Scientist: Our target is ribosome-binding factor A from a Parcubacteria bacterium, a protein that helps the small ribosomal subunit mature. Here are the two sequences we start from.
Target: MAKRIEKVNSLLQEEISKIIFREIDFGKTLVTITNVQTNKNLLEGEILITVFPQKDEEKILKILKNNIYDIQKILNKKLEMRPVPKIHFKIDEGVKNLYKIDEISKRNINYDK
Starting binder: NSSKLSPEQIEIAKYAAFVFIVRAIRTIEKYEKAGKSIEDLIKKLKKDFEIFLKQLEKVLKKN

Predicted complex (target, then binder):
């Protein structure tokens, strides 16, 4: 059970990364898939991403939403499993929060001297 | 200029490296839970690092 879900998550992360990297021009914006979380039924998958600069998050999510049908179609053709999980893109708030903590720590270093 | 990073390129590279490390830690944790070998883990991390470098190069050239 857990081994199959992790295999599916790893496969989705790899294949979706290839699809968006090849098919979508994000311009100057860095977009990275940081995690994939499928449910037990393998029917739905959350694709967690980071976006830099952060101000571009809404733009990138809109681009992904406008392309979601095409991304899903390519994914369905590439994967042999059936059904292929229906994917949704979401901001990885955990990584974003960790980055904020790291930035705050850097600003406070000189106060300890 | 091709040999010197701009301030924007430096910030992008720092962010990209940060994200890569967080993702690598998550991979290590997943492989620990799955009982995978050290060899399998290292192969995965090498592959991910190669992909990371290609993506970083592409975005740096655009900035």
């Amino acid at each position: 059970m857990a081994k199959r879900i992790e295999k599916v998550n790893s496969l989705l992360q790899e294949e979706i990364s290839k699809i968006i990297f090849r098919e979508i021009d994000f311009g100057k914006t860095l977009v990275t898939i940081t995690n994939v979380q499928t449910n037990k039924n393998l029917l739905e998958g959350e694709i967690l991403i980071t976006v830099f600069p952060q101000k571009d998050e809404e733009k990138i999510l809109k681009i992904l939403k406008n392309n979601i049908y095409d991304i899903q179609k390519i994914l369905n053709k590439k994967l042999e499993m059936r059904p292929v999980p229906k994917i949704h893109f979401k901001i990885d708030e955990g990584v974003k929060n960790l980055y904020k903590i790291d930035e705050i720590s850097k600003r406070n270093i000189n106060y300890d001297k | 200029n091709s040999s010197k990073l701009s301030p924007e390129q430096i910030e992008i590279a720092k962010y990209a490296a940060f994200v890569f490390i967080v993702r690598a830690i998550r991979t290590i944790e997943k492989y620990e839970k799955a009982g995978k070998s050290i060899e399998d883990l290292i192969k995965k991390l090498k592959k991910d690092f190669e992909i990371f470098l290609k993506q970083l190069e592409k975005v740096l050239k655009k900035n």
Where does the binder sit?

Colleague: On a face built from the target's first helix (Ala2 to Phe21), the strands Leu30 to Val36 and Thr50 to Phe52, the helix from Gly94 to Asp102, and nearby loops including Asp25 to Thr29. The binder lays two helices there. Helix 1 brings mostly greasy and aromatic side chains, and helix 2 mostly polar and charged ones. Nothing here has been measured: the structures and the outcomes alike are computed.

Scientist: The first design pairs E11K with V59N. The binder's Glu11 lies against the target's Phe52 and its Val59 against Leu30. Is this design predicted to be preferred over the parent sequence for engaging the target?

Colleague: No; neither is predicted to bind better, so the parent sequence stays. Lys11 has only a faint contact with Phe52. Asn59 still touches Leu30 and adds a hydrogen bond to the backbone of the target's Lys28. Perhaps the small loss and gain offset each other, but the pair can't tell us.

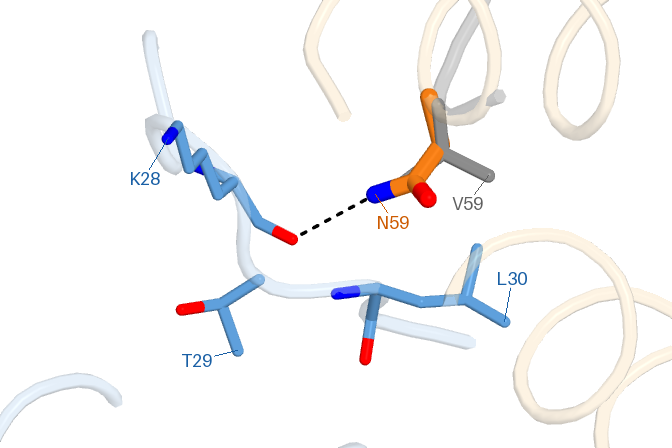
Close-up of V59N, with the old side chain gray, the new one orange and the target's Lys28, Thr29 and Leu30 blue. Throughout, dashed lines are the polar contacts of just the one model drawn; the text follows the consensus of the predictions, so the two can differ.

Scientist: Next is K62A. Lys62, near the end of helix 2, forms a salt bridge with the target's Asp25 and lies along Gly27 and Lys28. Is the design expected to bind worse?

Colleague: No, about equally by prediction, and the parent sequence is kept. Ala62 touches only Lys28, and the salt bridge is gone. An exposed charge pair often adds little, because both partners give up water to meet. That may be the case here.

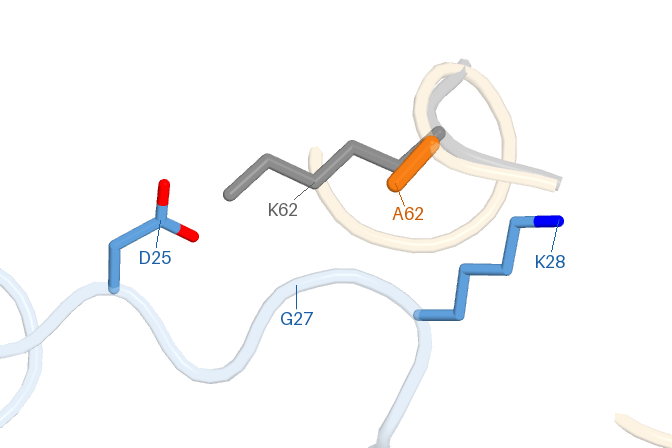
Close-up of K62A beside the target's Asp25, Gly27 and Lys28.

Scientist: Now A16P, in the middle of helix 1. Ala16 makes only slight contact with the target's Leu30. Relative to the parent sequence, is the design a tighter or a looser binder in the predictions?

Colleague: Looser, and by a large margin, so the change is dropped. The model can't settle on how this binder would dock, so there are no new contacts to read. The likely reason is the helix itself: proline lacks the backbone hydrogen that helices use for bonding, and it tends to break or bend them.

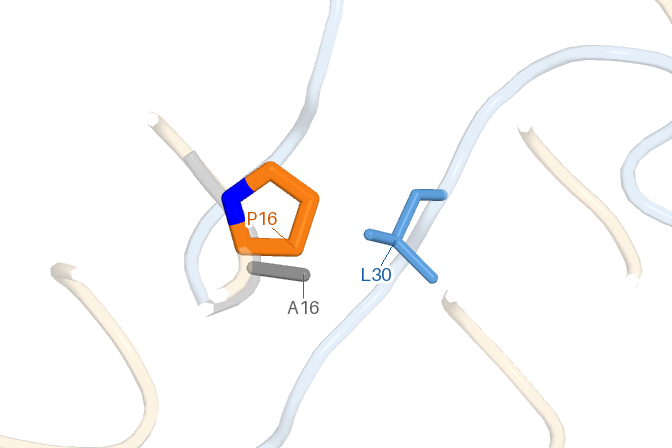
Close-up of A16P beside the target's Leu30.

Scientist: The next design carries I12R and F18S. Ile12 sits against the target's Phe52, while Phe18 covers Leu98, Tyr99 and Asp102. Would it be the predicted preference over the parent sequence?

Colleague: No, the parent sequence is predicted to bind far better. Again the model finds no docking it trusts. Together the changes put a charge and a small polar group where two greasy side chains met the target, which probably costs much of the hydrophobic contact. How the blame divides is unknown.

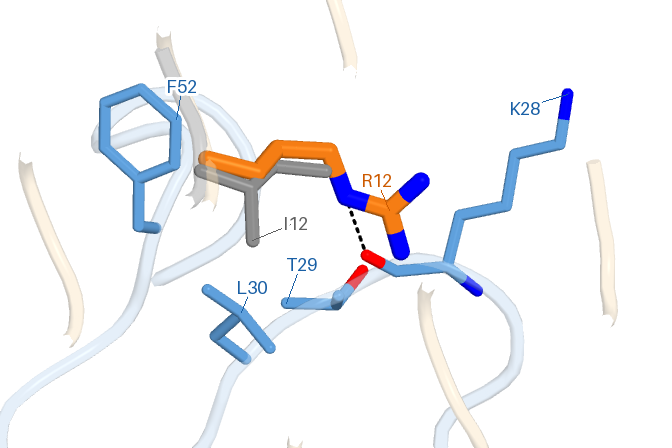
Close-up of I12R beside the target's Lys28, Thr29, Leu30 and Phe52.

Scientist: F18L tests that second position alone, and leucine is still greasy. Is this design predicted to bind worse?

Colleague: Yes, worse, though not as drastically as the last one. Leu18 keeps Tyr99 but loses Leu98 and Asp102. Two like-charge pairs also draw close: the binder's Glu11 with the target's Glu103, and Lys14 with Lys106. Leucine is smaller than phenylalanine and has no ring, so it probably covers this patch less fully.

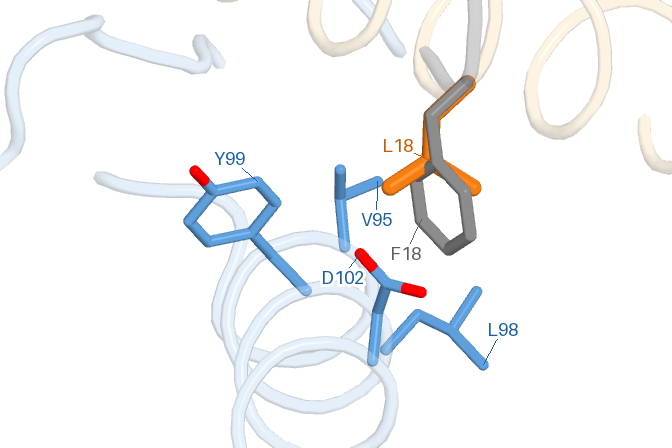
Close-up of F18L beside the target's Val95, Leu98, Tyr99 and Asp102.

Scientist: With the parent sequence still the starting one, we come to R23M with Q55N. Arg23 hydrogen-bonds to the backbone of the target's Ile33 and lies on Thr34. Gln55, on helix 2, rests against Phe21. Tighter or looser, by prediction?

Colleague: Tighter, so both changes carry forward into a new parent sequence. Met23 keeps Thr34 but gives up the bond to Ile33. Asn55 stays on Phe21 and gains a hydrogen bond to the backbone of Val31. Elsewhere, the binder's Lys44 now bonds to the target's Ser10. The new bond at position 55 may help, but the two changes came together and neither can claim the gain.

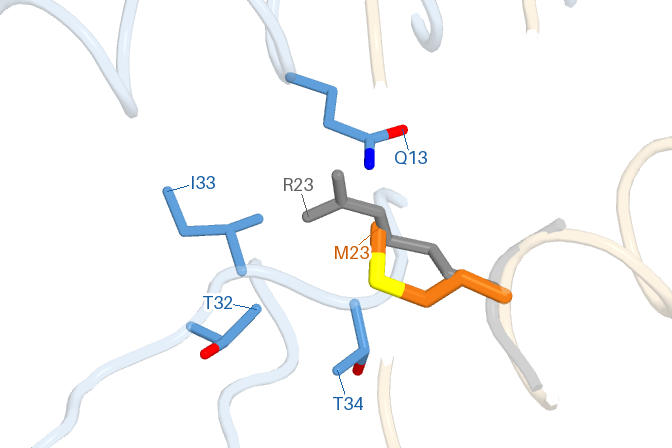
Close-up of R23M beside the target's Gln13, Thr32, Ile33 and Thr34.

Scientist: On that new parent, I12T. Ile12 now touches both Leu30 and Phe52 of the target. Would the threonine design be preferred, as predicted?

Colleague: No, the parent sequence is predicted to bind better. Thr12 reaches the same two residues, but it is more polar and less greasy, which probably weakens a hydrophobic contact. Lys44 also loses Ser10, and the binder's Asn63 loses its contacts with Lys28.

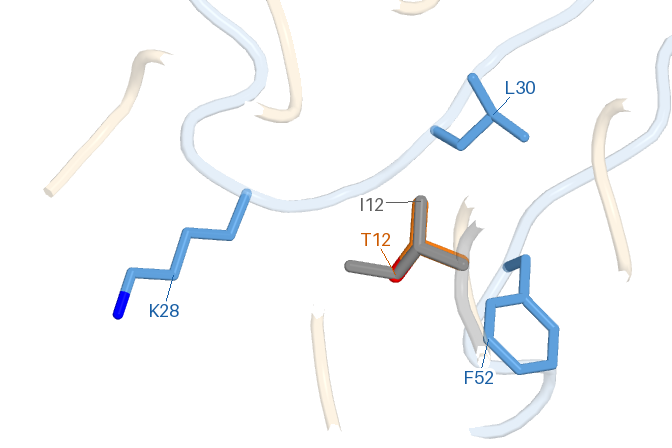
Close-up of I12T beside the target's Lys28, Leu30 and Phe52.

Scientist: Then Y15H with K61R. Tyr15 lies against the target's Thr50, Phe52 and Tyr99; Lys61 has no lasting contact. Is this design going to bind worse, in the predictions?

Colleague: No, about equally, and the parent sequence is unchanged. His15 keeps Phe52 and Tyr99 but not Thr50, and Arg61 is as idle as the lysine was. Histidine is also a flat aromatic ring, so it may stand in for tyrosine well enough.

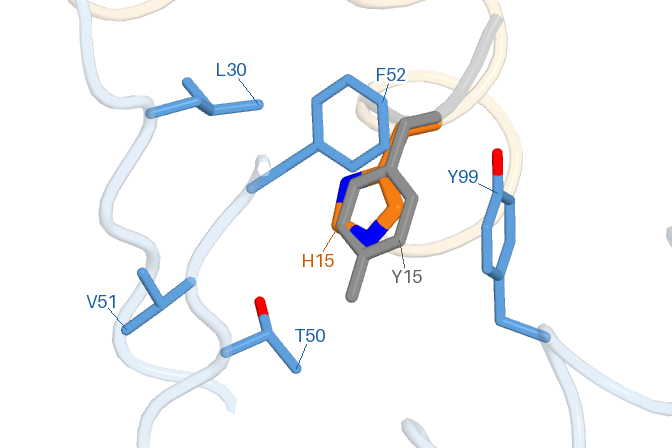
Close-up of Y15H beside the target's Leu30, Thr50, Val51, Phe52 and Tyr99.

Scientist: What about Y15M with N55R? Tyr15 has the contacts I just listed, and Asn55 holds Phe21 and the backbone of Val31. Tighter or looser than the parent sequence, by prediction?

Colleague: Looser. Met15 keeps Phe52 and Tyr99. Arg55 stays on Phe21 and bonds to the target's Ser17, but the bond to Val31's backbone disappears, as does Lys44's bond to Ser10. Losing the Val31 bond is a plausible cost, though the methionine could share the blame.

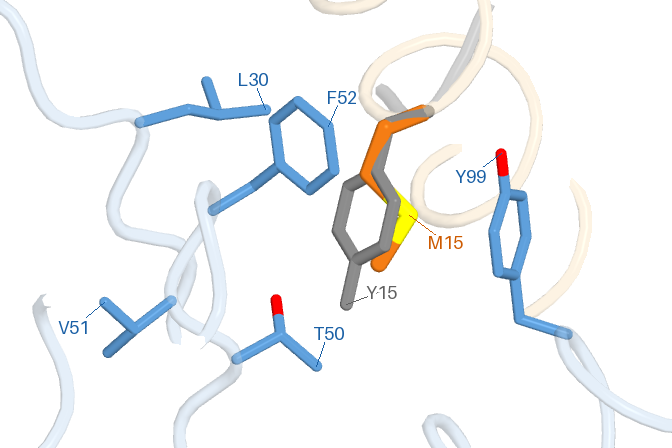
Close-up of Y15M beside the target's Leu30, Thr50, Val51, Phe52 and Tyr99.

Scientist: K36L moves to the loop between the helices, where Lys36 has no steady contact with the target. Is this design predicted to be preferred over the parent sequence?

Colleague: Yes, it is predicted to bind better, and K36L joins R23M and Q55N in the parent sequence. Leu36 now lies against the target's Lys3 and Lys7. Nearby, the binder's Tyr31 bonds to Ser10, Ala34 meets Ala2, and Asp40 forms a salt bridge with Lys7. The likely reason is charge: a lysine facing two lysines is repelled, while leucine can rest on their greasy stems.

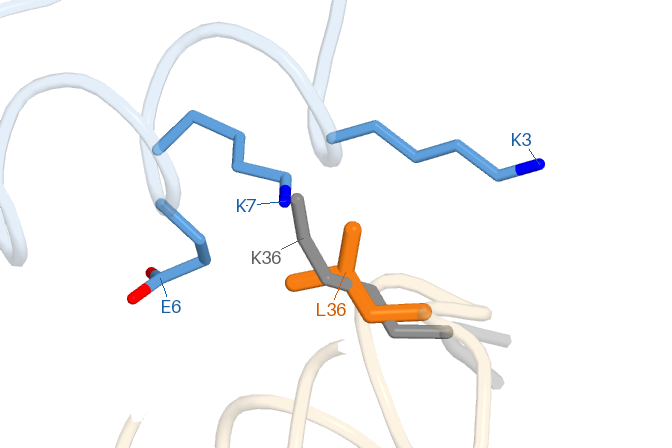
Close-up of K36L, with the old binder laid onto the new pose, beside the target's Lys3, Glu6 and Lys7.

Scientist: Y15H returns on this parent, now with I42T. Tyr15 touches Phe52 and Tyr99, and Ile42 has no steady contact with the target. Is the design expected to bind worse?

Colleague: No, about equally, so neither change is kept. His15 touches the same two residues, and Thr42 touches nothing steadily. Val19 gains the target's Val95 while Tyr31 loses Ser10. As before, one aromatic ring seems able to replace the other.

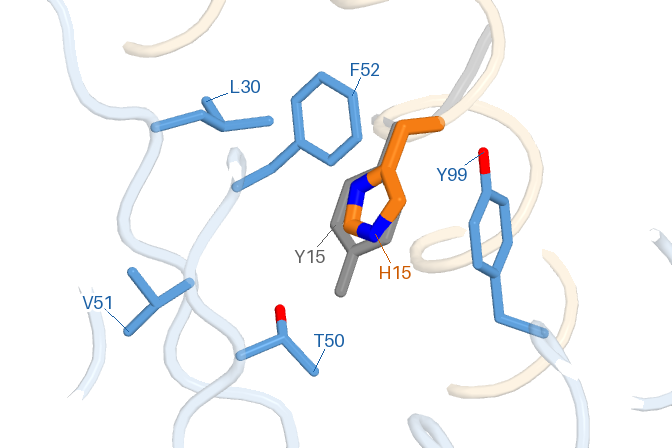
Close-up of Y15H, on the parent carrying K36L, beside the target's Leu30, Thr50, Val51, Phe52 and Tyr99.

Scientist: Now Y15I with N55M. Tyr15 still has Phe52 and Tyr99, and Asn55 has Phe21 and Val31's backbone. Tighter or looser, as modelled?

Colleague: Looser. Ile15 keeps both of its neighbors, and Met55 keeps Phe21 but can't make the side-chain hydrogen bond to Val31. Lys54 and Lys58 move onto Phe21, while Lys44 loses Ser10. The missing Val31 bond is again a reasonable suspect, but Y15I isn't cleared.

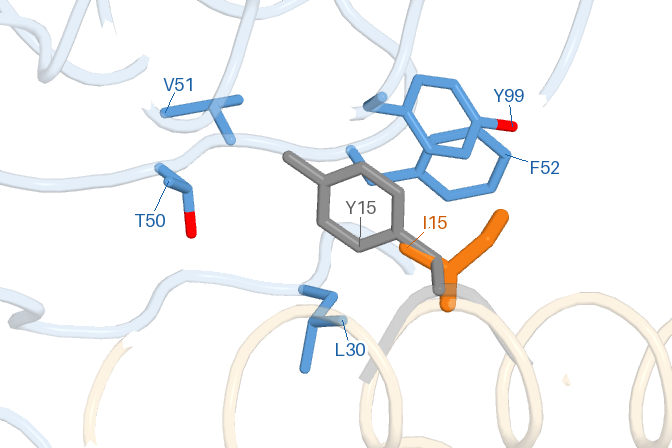
Close-up of Y15I beside the target's Leu30, Thr50, Val51, Phe52 and Tyr99.

Scientist: Y15H with D40E, then. Tyr15 is placed as before, and Asp40 pairs with the target's Lys7. Would this design be favored over the parent sequence in the predictions?

Colleague: No; neither is predicted to bind better, and the parent sequence stands. His15 holds Phe52 and Tyr99, and Glu40 keeps the salt bridge with Lys7. The negative charge is retained, which fits the even result.

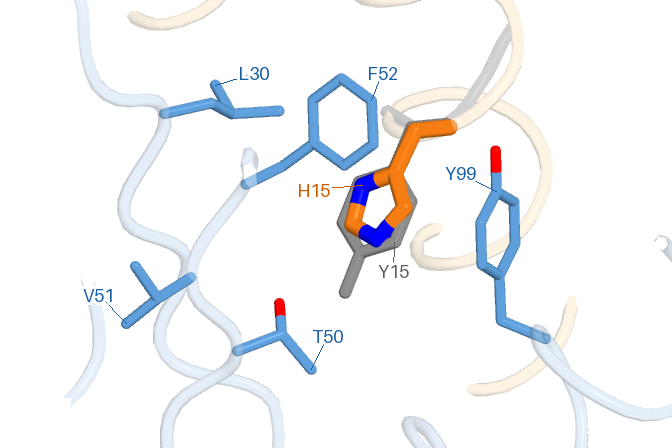
Close-up of Y15H, from the design that also carries D40E, beside the target's Leu30, Thr50, Val51, Phe52 and Tyr99.

Scientist: Next, K30Q with N55W. Lys30 pairs with the target's Glu6 and hydrogen-bonds to Asn35 and to the backbone of Val36. Asn55 is as before. Is this design predicted to bind worse?

Colleague: Yes, worse. Gln30 keeps only Asn35. Trp55 spreads over Ile20, Phe21 and Phe26 but loses Val31's backbone. So extra greasy contact doesn't rescue the design, perhaps because a polar bond is lost. The pair leaves open which change matters more.

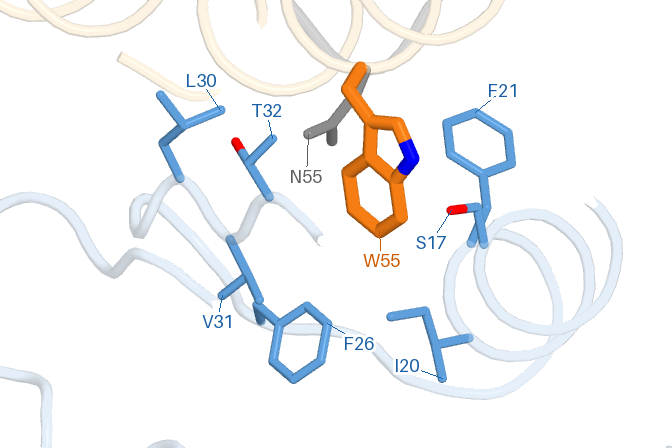
Close-up of N55W beside the target's Ser17, Ile20, Phe21, Phe26, Leu30, Val31 and Thr32.

Scientist: K62A comes back on the current parent, where Lys62 still has its salt bridge with Asp25 and its contacts with Gly27 and Lys28. Tighter or looser this time, by prediction?

Colleague: Neither; the predicted affinity matches the parent sequence, which is kept. Ala62 touches only Lys28, just as before. The Asp25 salt bridge again appears to be worth little, consistent with a charge pair that water can largely replace.

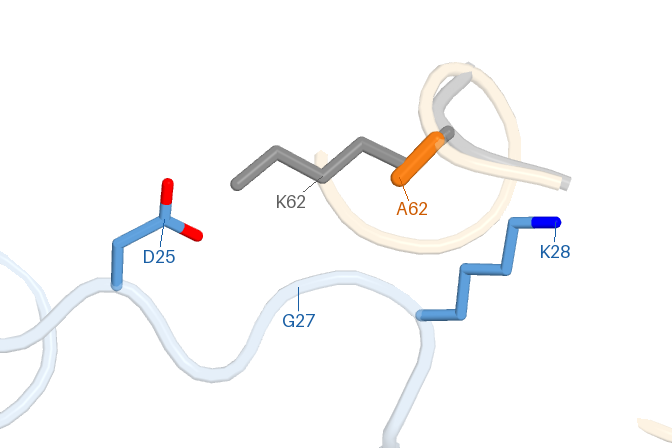
Close-up of K62A, on the parent carrying K36L, beside the target's Asp25, Gly27 and Lys28.

Scientist: I12M with Y15K. Ile12 lies on Phe52, and Tyr15 on Phe52 and Tyr99. Is this design the predicted preference?

Colleague: No, but the parent sequence isn't preferred either: they are predicted to be about equal. Met12 touches Leu30 and Phe52. Lys15 keeps both aromatic neighbors and adds a hydrogen bond to Tyr99. Methionine stays greasy, and lysine's long stem can lie along rings, which may be why the swap is tolerated.

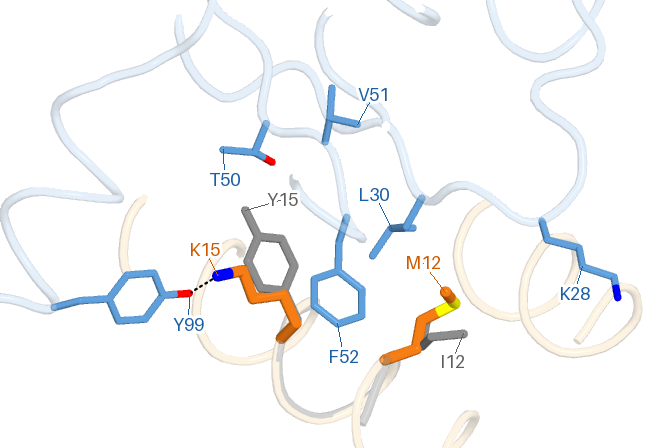
Close-up of Y15K and I12M beside the target's Lys28, Leu30, Thr50, Val51, Phe52 and Tyr99.

Scientist: K30E reverses the charge that meets Glu6, and puts at risk the bonds to Asn35 and Val36. Is it predicted to bind worse?

Colleague: No, about equally, with no change to the parent sequence. Glu30 loses all those contacts and sits near Glu6 with the same charge, and Tyr31 loses Ser10. On contacts alone I'd expect a penalty, so they don't explain this result.

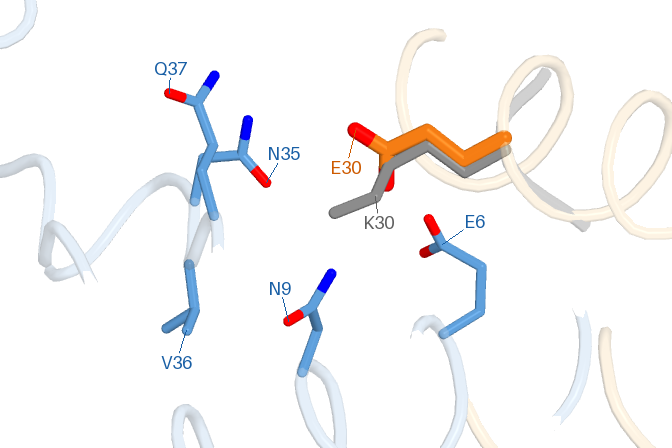
Close-up of K30E beside the target's Glu6, Asn9, Asn35, Val36 and Gln37.

Scientist: And A16I, where Ala16 only grazes Leu30. Tighter or looser than the parent sequence, as predicted?

Colleague: Looser. Ile16 finds no steady contact of its own. Tyr15 leaves Tyr99, and Val19 leaves Thr32 and Thr50, although Tyr15 gains hydrogen bonds to those two threonines and Lys14 a salt bridge with Asp102. The bulkier side chain probably disturbs its neighbors.

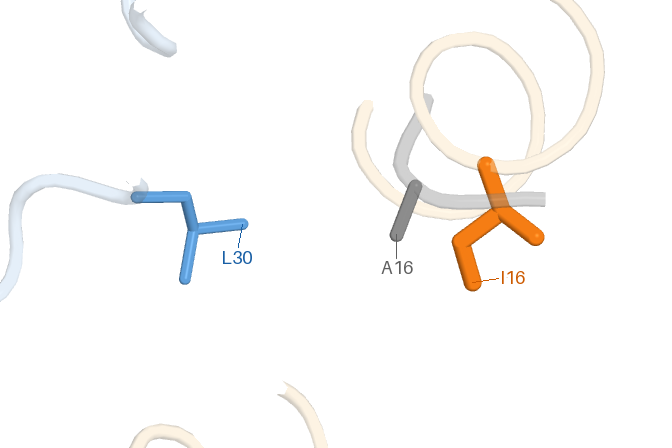
Close-up of A16I beside the target's Leu30.

Scientist: So which sequence comes out best overall?

Colleague: The parent sequence with R23M, Q55N and K36L, predicted to bind far better than the starting one, with a confidently modelled interface.
Final binder: NSSKLSPEQIEIAKYAAFVFIVMAIRTIEKYEKAGLSIEDLIKKLKKDFEIFLKNLEKVLKKN

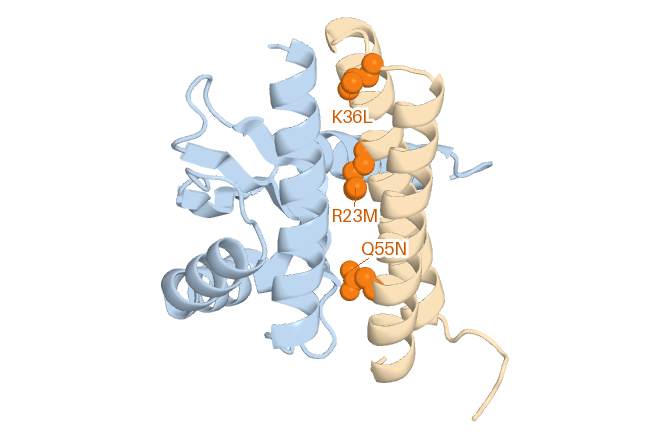
The whole final complex, with the target pale blue, the binder pale orange and the side chains that differ from the start shown as orange spheres.

Scientist: What does this target want from a binder, then?

Colleague: The predictions favor a greasy ridge on helix 1. Position 12 should stay hydrophobic: isoleucine serves, methionine is tolerated alongside Y15K, and threonine costs. Position 18 wants phenylalanine over Leu98, Tyr99 and Asp102. Val19 and Val22 line the same ridge, though they were never changed. Position 16 should stay small, since both proline and isoleucine hurt.

Position 15 is more forgiving. Histidine holds even in three pairings and lysine in one; methionine and isoleucine appear only in weaker designs that also change position 55.

There, on helix 2, asparagine looks best, touching Phe21 and bonding to Val31's backbone. Arginine, methionine and tryptophan all lose that bond and all fare worse, but always with a second change. In the loop, leucine at 36 suits Lys3 and Lys7 better than another positive charge, and an acidic residue at 40 can pair with Lys7. Methionine at 23 is promising but was never separated from Q55N.

What to avoid is polarity or lost bulk in the ridge, and anything that disrupts helix 1. Don't lean too heavily on surface salt bridges either: the predictions barely register losing those at 30 and 62.